User: How can a nanobody grip a mostly helical surface where charged side chains, which favor water, sit beside glycines and hydrophobic groups? The target is the twitching motility protein PilT from Oscillospiraceae.

Target sequence: MVKLIVGKKGTGKTKQLLDNIKVAVEKDNGSVIFINASDGRMYGVDLSVRLINAKEYTINNYNEFLCFISGASSQNYDITNIFIDGLFKIVGEDLGGLVGFVDGLTKISDKSGIDFTITVSADKQNIPEELYTYIN

Starting nanobody: EVQLLESGGGEVQPGGSLRLSCAASGFTISNDAMSWYRQAPGKQREWVSVILSSGITNYAESVKGRFTISRDNAKNTLYLQMSSLRAEDTAVYYCAKVDVGGGSNGTYYWGQGTLVTVKP

Predicted starting complex, target first:
């Protein structure tokens, strides 16, 4: 499953994501990964959460990020949830490419059972209508 | 090179049906999200339907229940089955591929379009 948390900067998207991470850790029988554009230790998430700073890797667009995520998921069969914050800081602001990104994540989710939750810093009206069913 | 070629447009009476086709080349349509858009004269292009690479489909509210998106992966062809057509469905219909590989620019690849006219 893929889920989007959409809103303008400062609307509490990161807090919503962190609340979802807490729930996943509490009920999860596998690994939870948190990917962002900086050192995730500053968010104070549970020590069991695996932190990835995407800026430490060569990720400049959605396709490179999908390849990175596919590679990470192939090494560990017990991943159940991947949470992504700061998407546009990782790949650049690209609302048009978001459909292809969500489609790629859906492929990974269907194959592996991994659930994805992503924050997107945008007005809902600017999200491609193809993706409205993914927005909570 | 990515190419999309729409066909199957024409004139139809209200309540009628048409099937649009989009022949794709330069990529495998089952690997990408594929959409239909339409543009009536003097209006902005509007989204109609999507089929994701997974096969998940979704529709604009104005066409839900009347239009069905599908694909034939062996023929590398996208379809839009339109039924219960109305005058407001008159538009040029475009097939679109969403570009994952270009990422930073959010580029859709567009066909040339096929005209659907629903006569009053």
């Amino acid at each position: 499953m893929v889920k989007l948390i959409v809103g303008k900067k400062g609307t509490g998207k990161t807090k919503q994501l962190l609340d979802n991470i807490k729930v996943a850790v509490e009920k999860d029988n596998g690994s939870v990964i948190f990917i962002n554009a900086s050192d995730g230790r500053m968010y104070g998430v549970d020590l069991s959460v695996r932190l990835i700073n995407a800026k430490e890797y060569t990720i400049n667009n959605y396709n490179e990020f999908l390849c990175f995520i596919s590679g990470a998921s192939s090494q560990n069969y017990d991943i159940t949830n991947i949470f992504i914050d700061g998407l546009f800081k990782i790949v650049g602001e690209d609302l048009g490419g978001l459909v292809g990104f969500v489609d790629g994540l859906t492929k990974i989710s269907d194959k592996s059972g991994i659930d994805f939750t992503i924050t997107v810093s945008a007005d809902k009206q600017n999200i491609p209508e193809e993706l409205y069913t993914y927005i909570n | 090179e990515v190419q999309l070629l729409e066909s199957g447009g024409g004139e139809v009476q209200p309540g009628g049906s048409l099937r649009l086709s989009c022949a794709a080349s330069g990529f495998t349509i089952s690997n990408d999200a594929m959409s239909w858009y339409r543009q009536a004269p003097g209006k902005q292009r509007e989204w109609v339907s999507v089929i994701l690479s997974s096969g998940i489909t979704n529709y604009a509210e104005s066409v839900k229940g009347r239009f069905t998106i599908s694909r034939d992966n062996a023929k590398n062809t996208l379809y839009l089955q339109m039924s219960s057509l109305r005058a407001e469905d008159t538009a040029v219909y475009y097939c679109a591929k969403v570009d994952v590989g270009g990422g930073s620019n959010g580029t859709y690849y567009w066909g040339q379009g096929t005209l659907v006219t629903v006569k009053p």

Model: It needs to replace the hydrogen bonds that water supplies while fitting closely against the helices. Structures and binding verdicts here both come from computation, not measurement. Numbering is sequential along each chain, not by antibody convention.

Initially, binder A33 and S53 hydrogen-bond to target D103, and binder S35 and Y37 to target E130. In CDR3, V98 and V100 supply nonpolar contact. Each step starts from the template, the best design so far.

User: What do V50H and V100H do?

Model: The pair ranks lower, so the template stays. V50 in CDR2 rests against target E130, and V100 against target N63 and G100. With the histidines, the binder has no reliable placement. Larger, polar rings may fit poorly, though neither change is isolated.

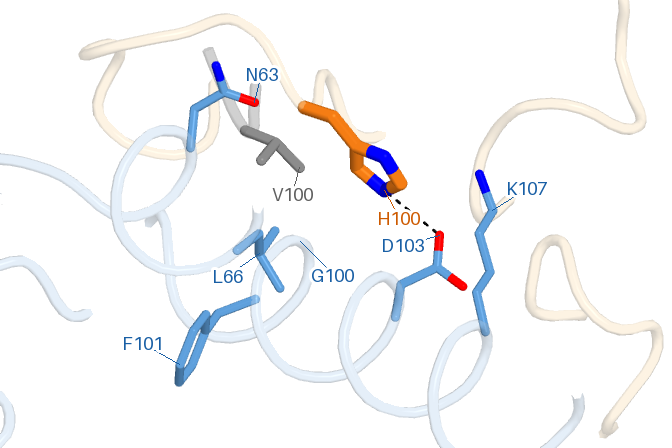
Binder V100H is shown near target N63, G100 and F101, with the old side chain gray, the new one orange and target residues blue. Throughout, dashed lines are the polar contacts of just the one model drawn; the text counts only contacts that most of the models share.

User: How about D32N with T107G?

Model: This step ranks higher and becomes the template. Binder residue 32 grazes target D103 before and after, while G107 gains a light touch on target G96 and G97. Removing a negative charge near an aspartate may help, as may a more flexible CDR3. Contacts alone don't explain the gain, since binder N31, L52 and Y108 lose interactions with target K107, Y134 and G96, respectively.

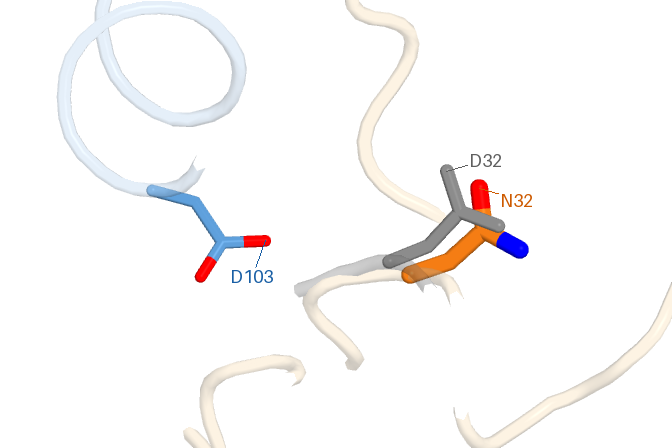
Binder D32N appears beside target D103.

User: And G107F with Y108L?

Model: They are predicted to weaken binding greatly. Binder G107 lies by target G96 and G97, and in this template Y108 hydrogen-bonds to target E130. The variant has no dependable pose, perhaps because phenylalanine crowds the helix or because leucine lacks tyrosine's hydroxyl.

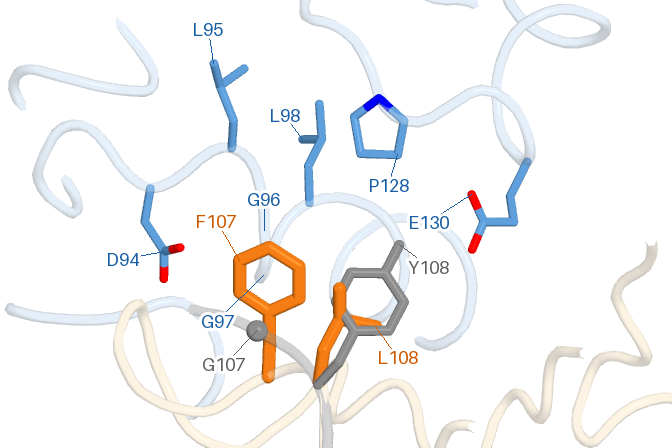
Binder G107F and Y108L are overlaid on the template's pose near target G96, G97 and E130.

User: What happens with V50Y and S54R?

Model: The design ranks far lower. In CDR2, V50 sits against target E130, while S54 skims target D103, T106 and D110. Arginine might seem suited to those acids, but no convincing complex emerges. Added bulk at either position could be responsible.

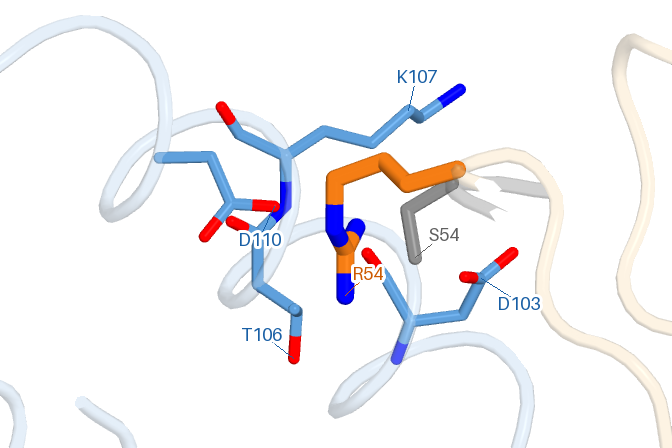
Binder S54R is laid onto the template's pose beside target D103, T106 and D110.

User: What about S35Y alone?

Model: It is expected to reduce affinity sharply. The small CDR1 serine hydrogen-bonds to target E130, and with tyrosine the binder's placement becomes uncertain. Both carry a hydroxyl, but the ring probably holds it too far out to serve the same partner.

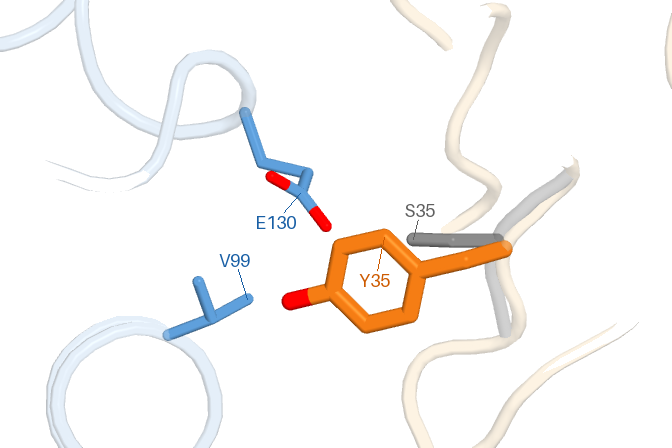
Binder S35Y is superimposed on the template's pose near target V99 and E130.

User: How does S53D fare?

Model: It underperforms badly in silico. S53 in CDR2 holds target D103 through both backbone and side-chain hydrogen bonds, and the variant has no trustworthy pose. Aspartate replaces a donor with a larger, negative group, which likely repels that acid.

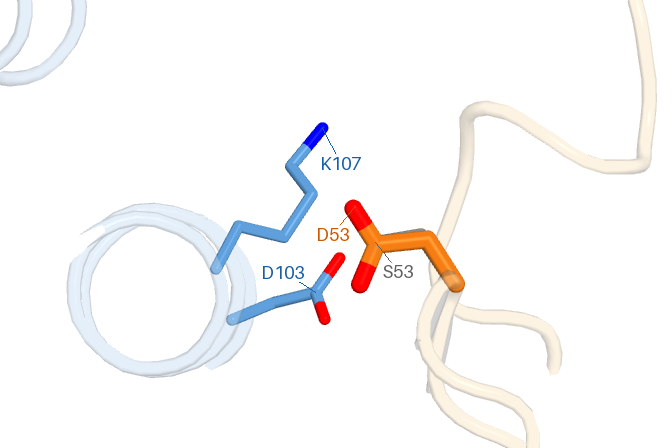
Binder S53D is placed on the template's pose beside target D103 and K107.

User: And S53K together with D99I?

Model: These also rank far lower, with no reliable arrangement. Binder D99 in CDR3 only brushes target G96, G97 and G100. Lysine complements the charge of target D103 but may be too long to reproduce serine's bonding, although D99I could share the blame.

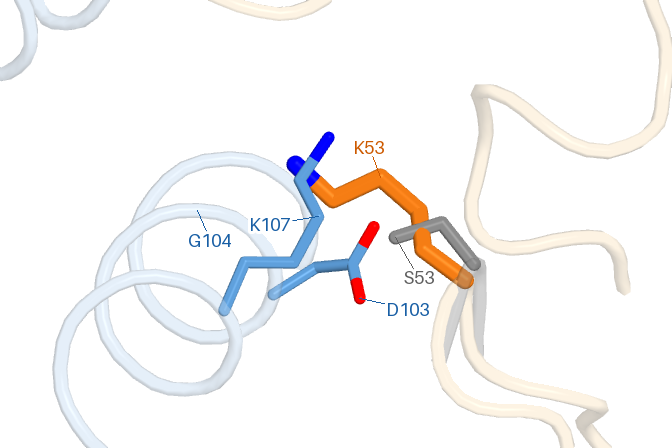
Binder S53K is overlaid on the template's pose near target D103, G104 and K107.

User: What comes of V50K and S53N?

Model: They are predicted to diminish binding severely. The template's valine meets target E130 and its serine bonds to target D103, whereas the variant's contacts are uncertain. Both replacements can pair with acids in principle, which suggests that fit matters as well as polarity.

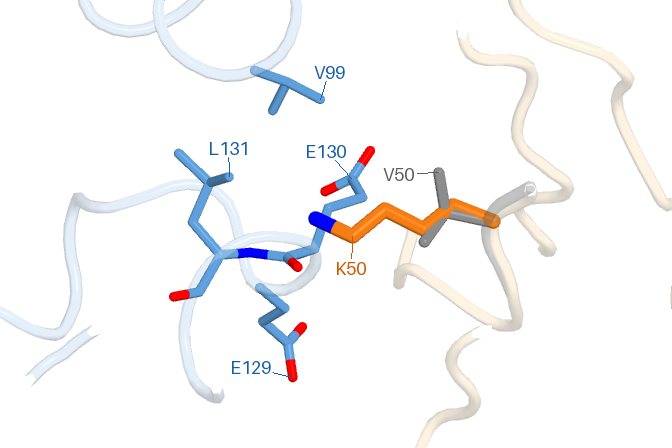
Binder V50K is set on the template's pose near target V99, E129 and E130.

User: What does V98P do?

Model: It outperforms the template in silico and is carried forward. Proline keeps valine's contact with target V99, while binder L52 shifts from target D103 to Y134. Proline restricts the backbone, so it may steady the base of CDR3 in a suitable shape.

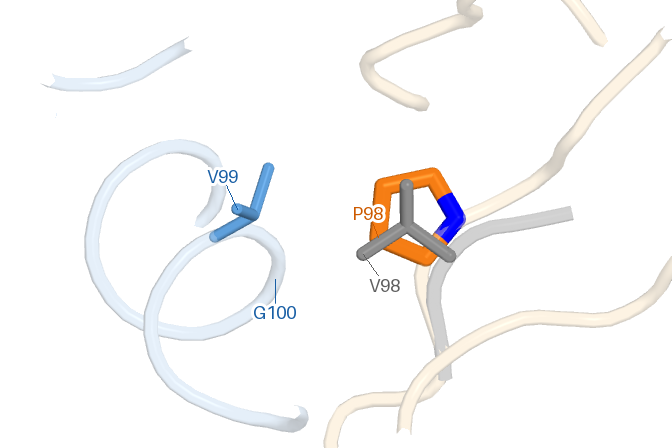
Binder V98P is shown with target V99 and G100.

User: How about N31S with P98F?

Model: That step ranks far lower. Binder residue 31 bonds through its backbone to target K107 in both the current template and the variant. F98 touches target V99 and now E130, but binder Y37 loses its packing against E130, Y108 its hydrogen bond there, and L52 its contact with target Y134. The ring may disturb its neighbors, though its effect isn't isolated.

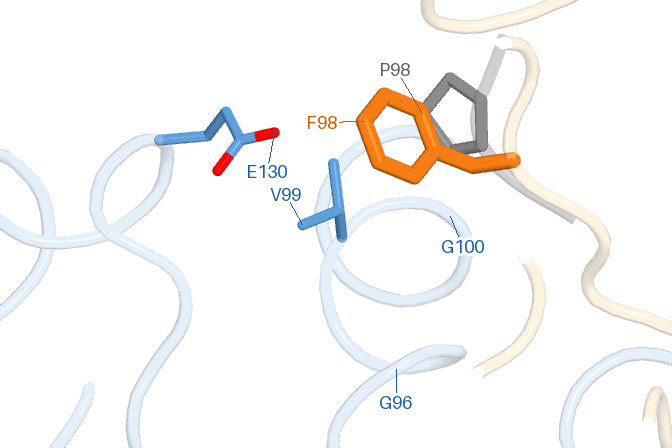
Binder P98F appears among target G96, V99, G100 and E130.

User: And N32Y plus S53Q?

Model: The pair is expected to reduce affinity greatly. Binder N32 lightly touches target D103, and S53 bonds to it. No credible pose remains once both are enlarged. Glutamine can donate hydrogen bonds, but its reach may be excessive here.

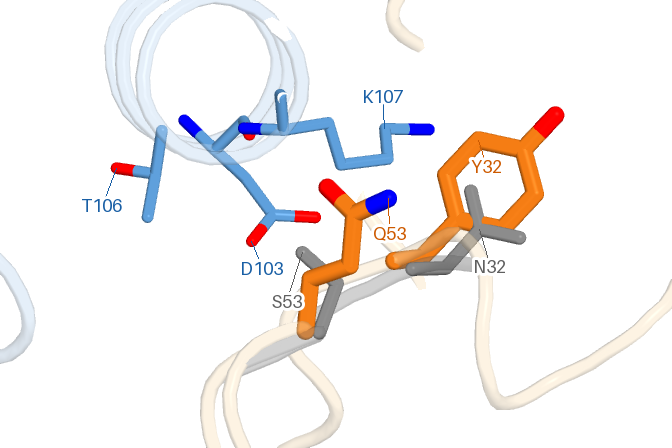
Binder S53Q and N32Y are laid onto the template's pose near target D103, T106 and K107.

User: What about D99G?

Model: Predicted binding is essentially unchanged, so the template keeps D99. The aspartate grazes target G97, and glycine extends that faint contact to target G96 and G100. Binder L52 regains target D103 while V100 loses target N63. This side chain seems to contribute little.

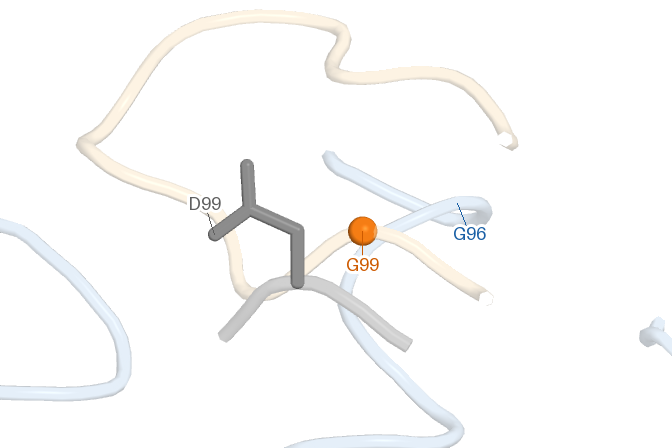
Binder D99G is shown beside target G96.

User: How do N32Y and V100L fare?

Model: They underperform heavily in silico. Binder N32 borders target D103, and V100 nestles against target N63 and G100. The variant cannot be placed reliably. Leucine preserves hydrophobicity but may be too long. However, N32Y appears in an earlier unfavorable pair and could account for the loss itself.

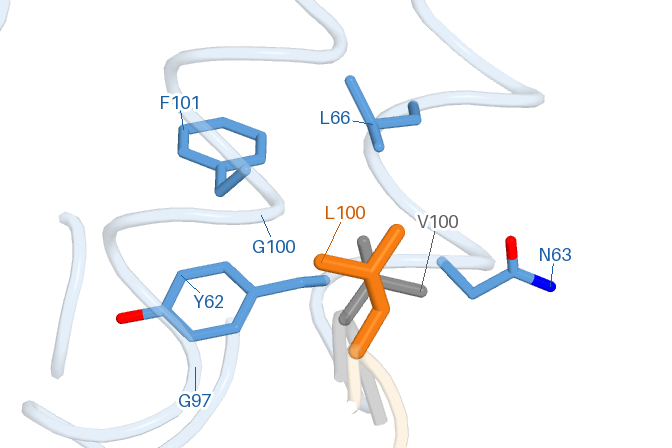
Binder V100L is overlaid on the template's pose near target Y62, N63 and G100.

User: What follows from S35N and P98E?

Model: Together they are predicted to weaken binding markedly. The template's S35 bonds to target E130 and its P98 leans on target V99, while the variant's pose is unresolved. Glutamate may bring unwelcome charge near E130, and asparagine may not match serine's geometry.

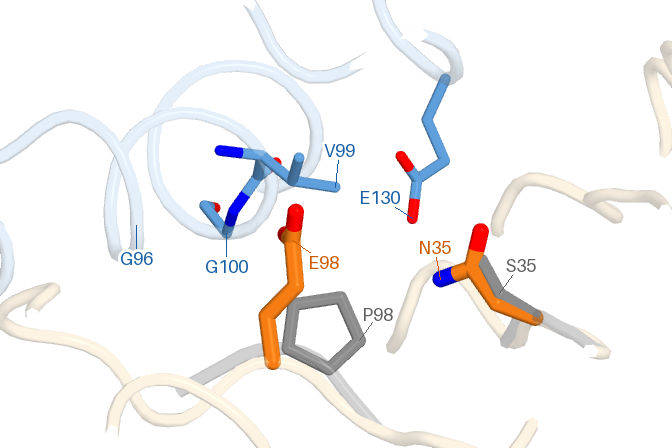
Binder P98E and S35N are superimposed on the template's pose near target V99 and E130.

User: And S54I?

Model: It ranks far higher and becomes the template. Serine hardly reaches target T106 and D110, whereas isoleucine packs against both and against target K107. Binder L52 also moves from target Y134 back to D103. Polar and charged residues have carbon-rich portions, and a branched hydrophobic side chain plausibly covers these well.

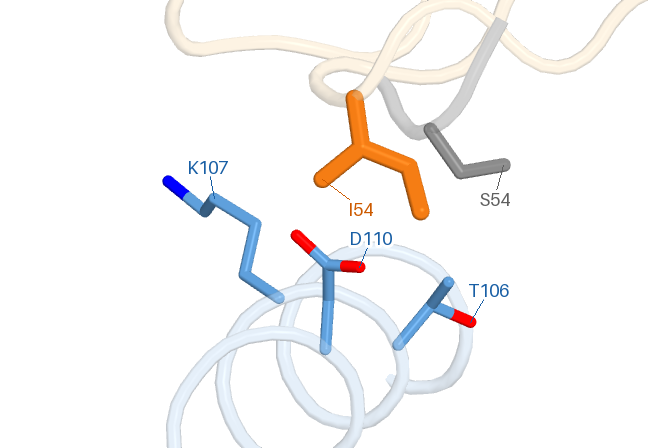
Binder S54I is shown with target T106, K107 and D110.

User: What does P98W do?

Model: It ranks lower, so proline stays. Tryptophan retains contact with target V99, adds target G96, P128 and E130, and hydrogen-bonds to E130. Those gains don't explain the result, but losing proline's backbone restraint may outweigh them.

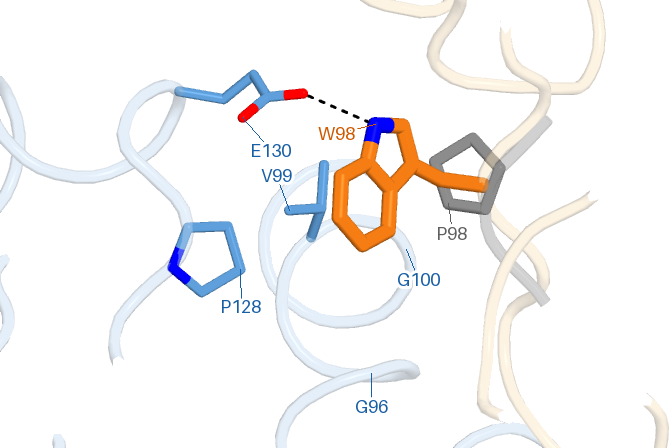
Binder P98W appears among target G96, V99, P128 and E130.

User: Which design is best overall?

Model: The one carrying D32N, S54I, V98P and T107G, which ranks far higher than the start and has a confidently predicted interface.

Its sequence: EVQLLESGGGEVQPGGSLRLSCAASGFTISNNAMSWYRQAPGKQREWVSVILSIGITNYAESVKGRFTISRDNAKNTLYLQMSSLRAEDTAVYYCAKPDVGGGSNGGYYWGQGTLVTVKP

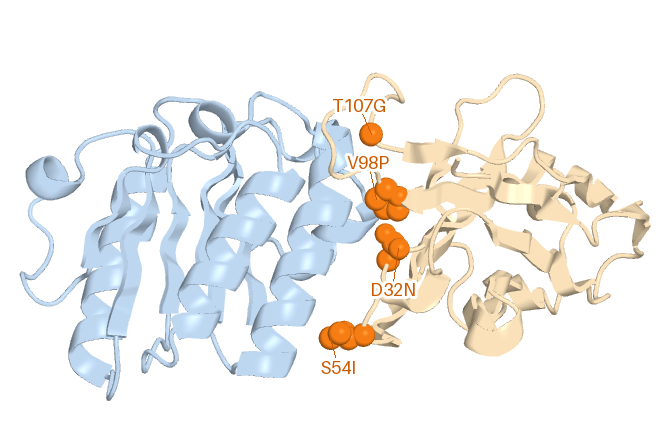
The final complex shows the target in pale blue and the binder in pale orange, with side chains that differ from the start as orange spheres.

User: What does this target want from a binder?

Model: The predictions favor well-placed, neutral hydrogen-bond donors around two target acids. D103 takes the binder's A33 backbone and small S53, while E130 takes the hydroxyls of S35, Y37 and Y108.

Around these, they favor nonpolar packing: binder W47 and V50 against target E130, L52 against target D103, P98 against target V99, and V100 against target N63 and G100. The clearest single gain comes from binder I54 against target T106, K107 and D110. Binder N32 and G107 are supported only as a pair.

They argue against tyrosine at binder position 35, aspartate at 53 and tryptophan at 98. Enlarging V50 or V100 also looks unfavorable, though that evidence comes only from paired changes. Overall, they favor compact side chains near the two acids and hydrophobic cover at position 54.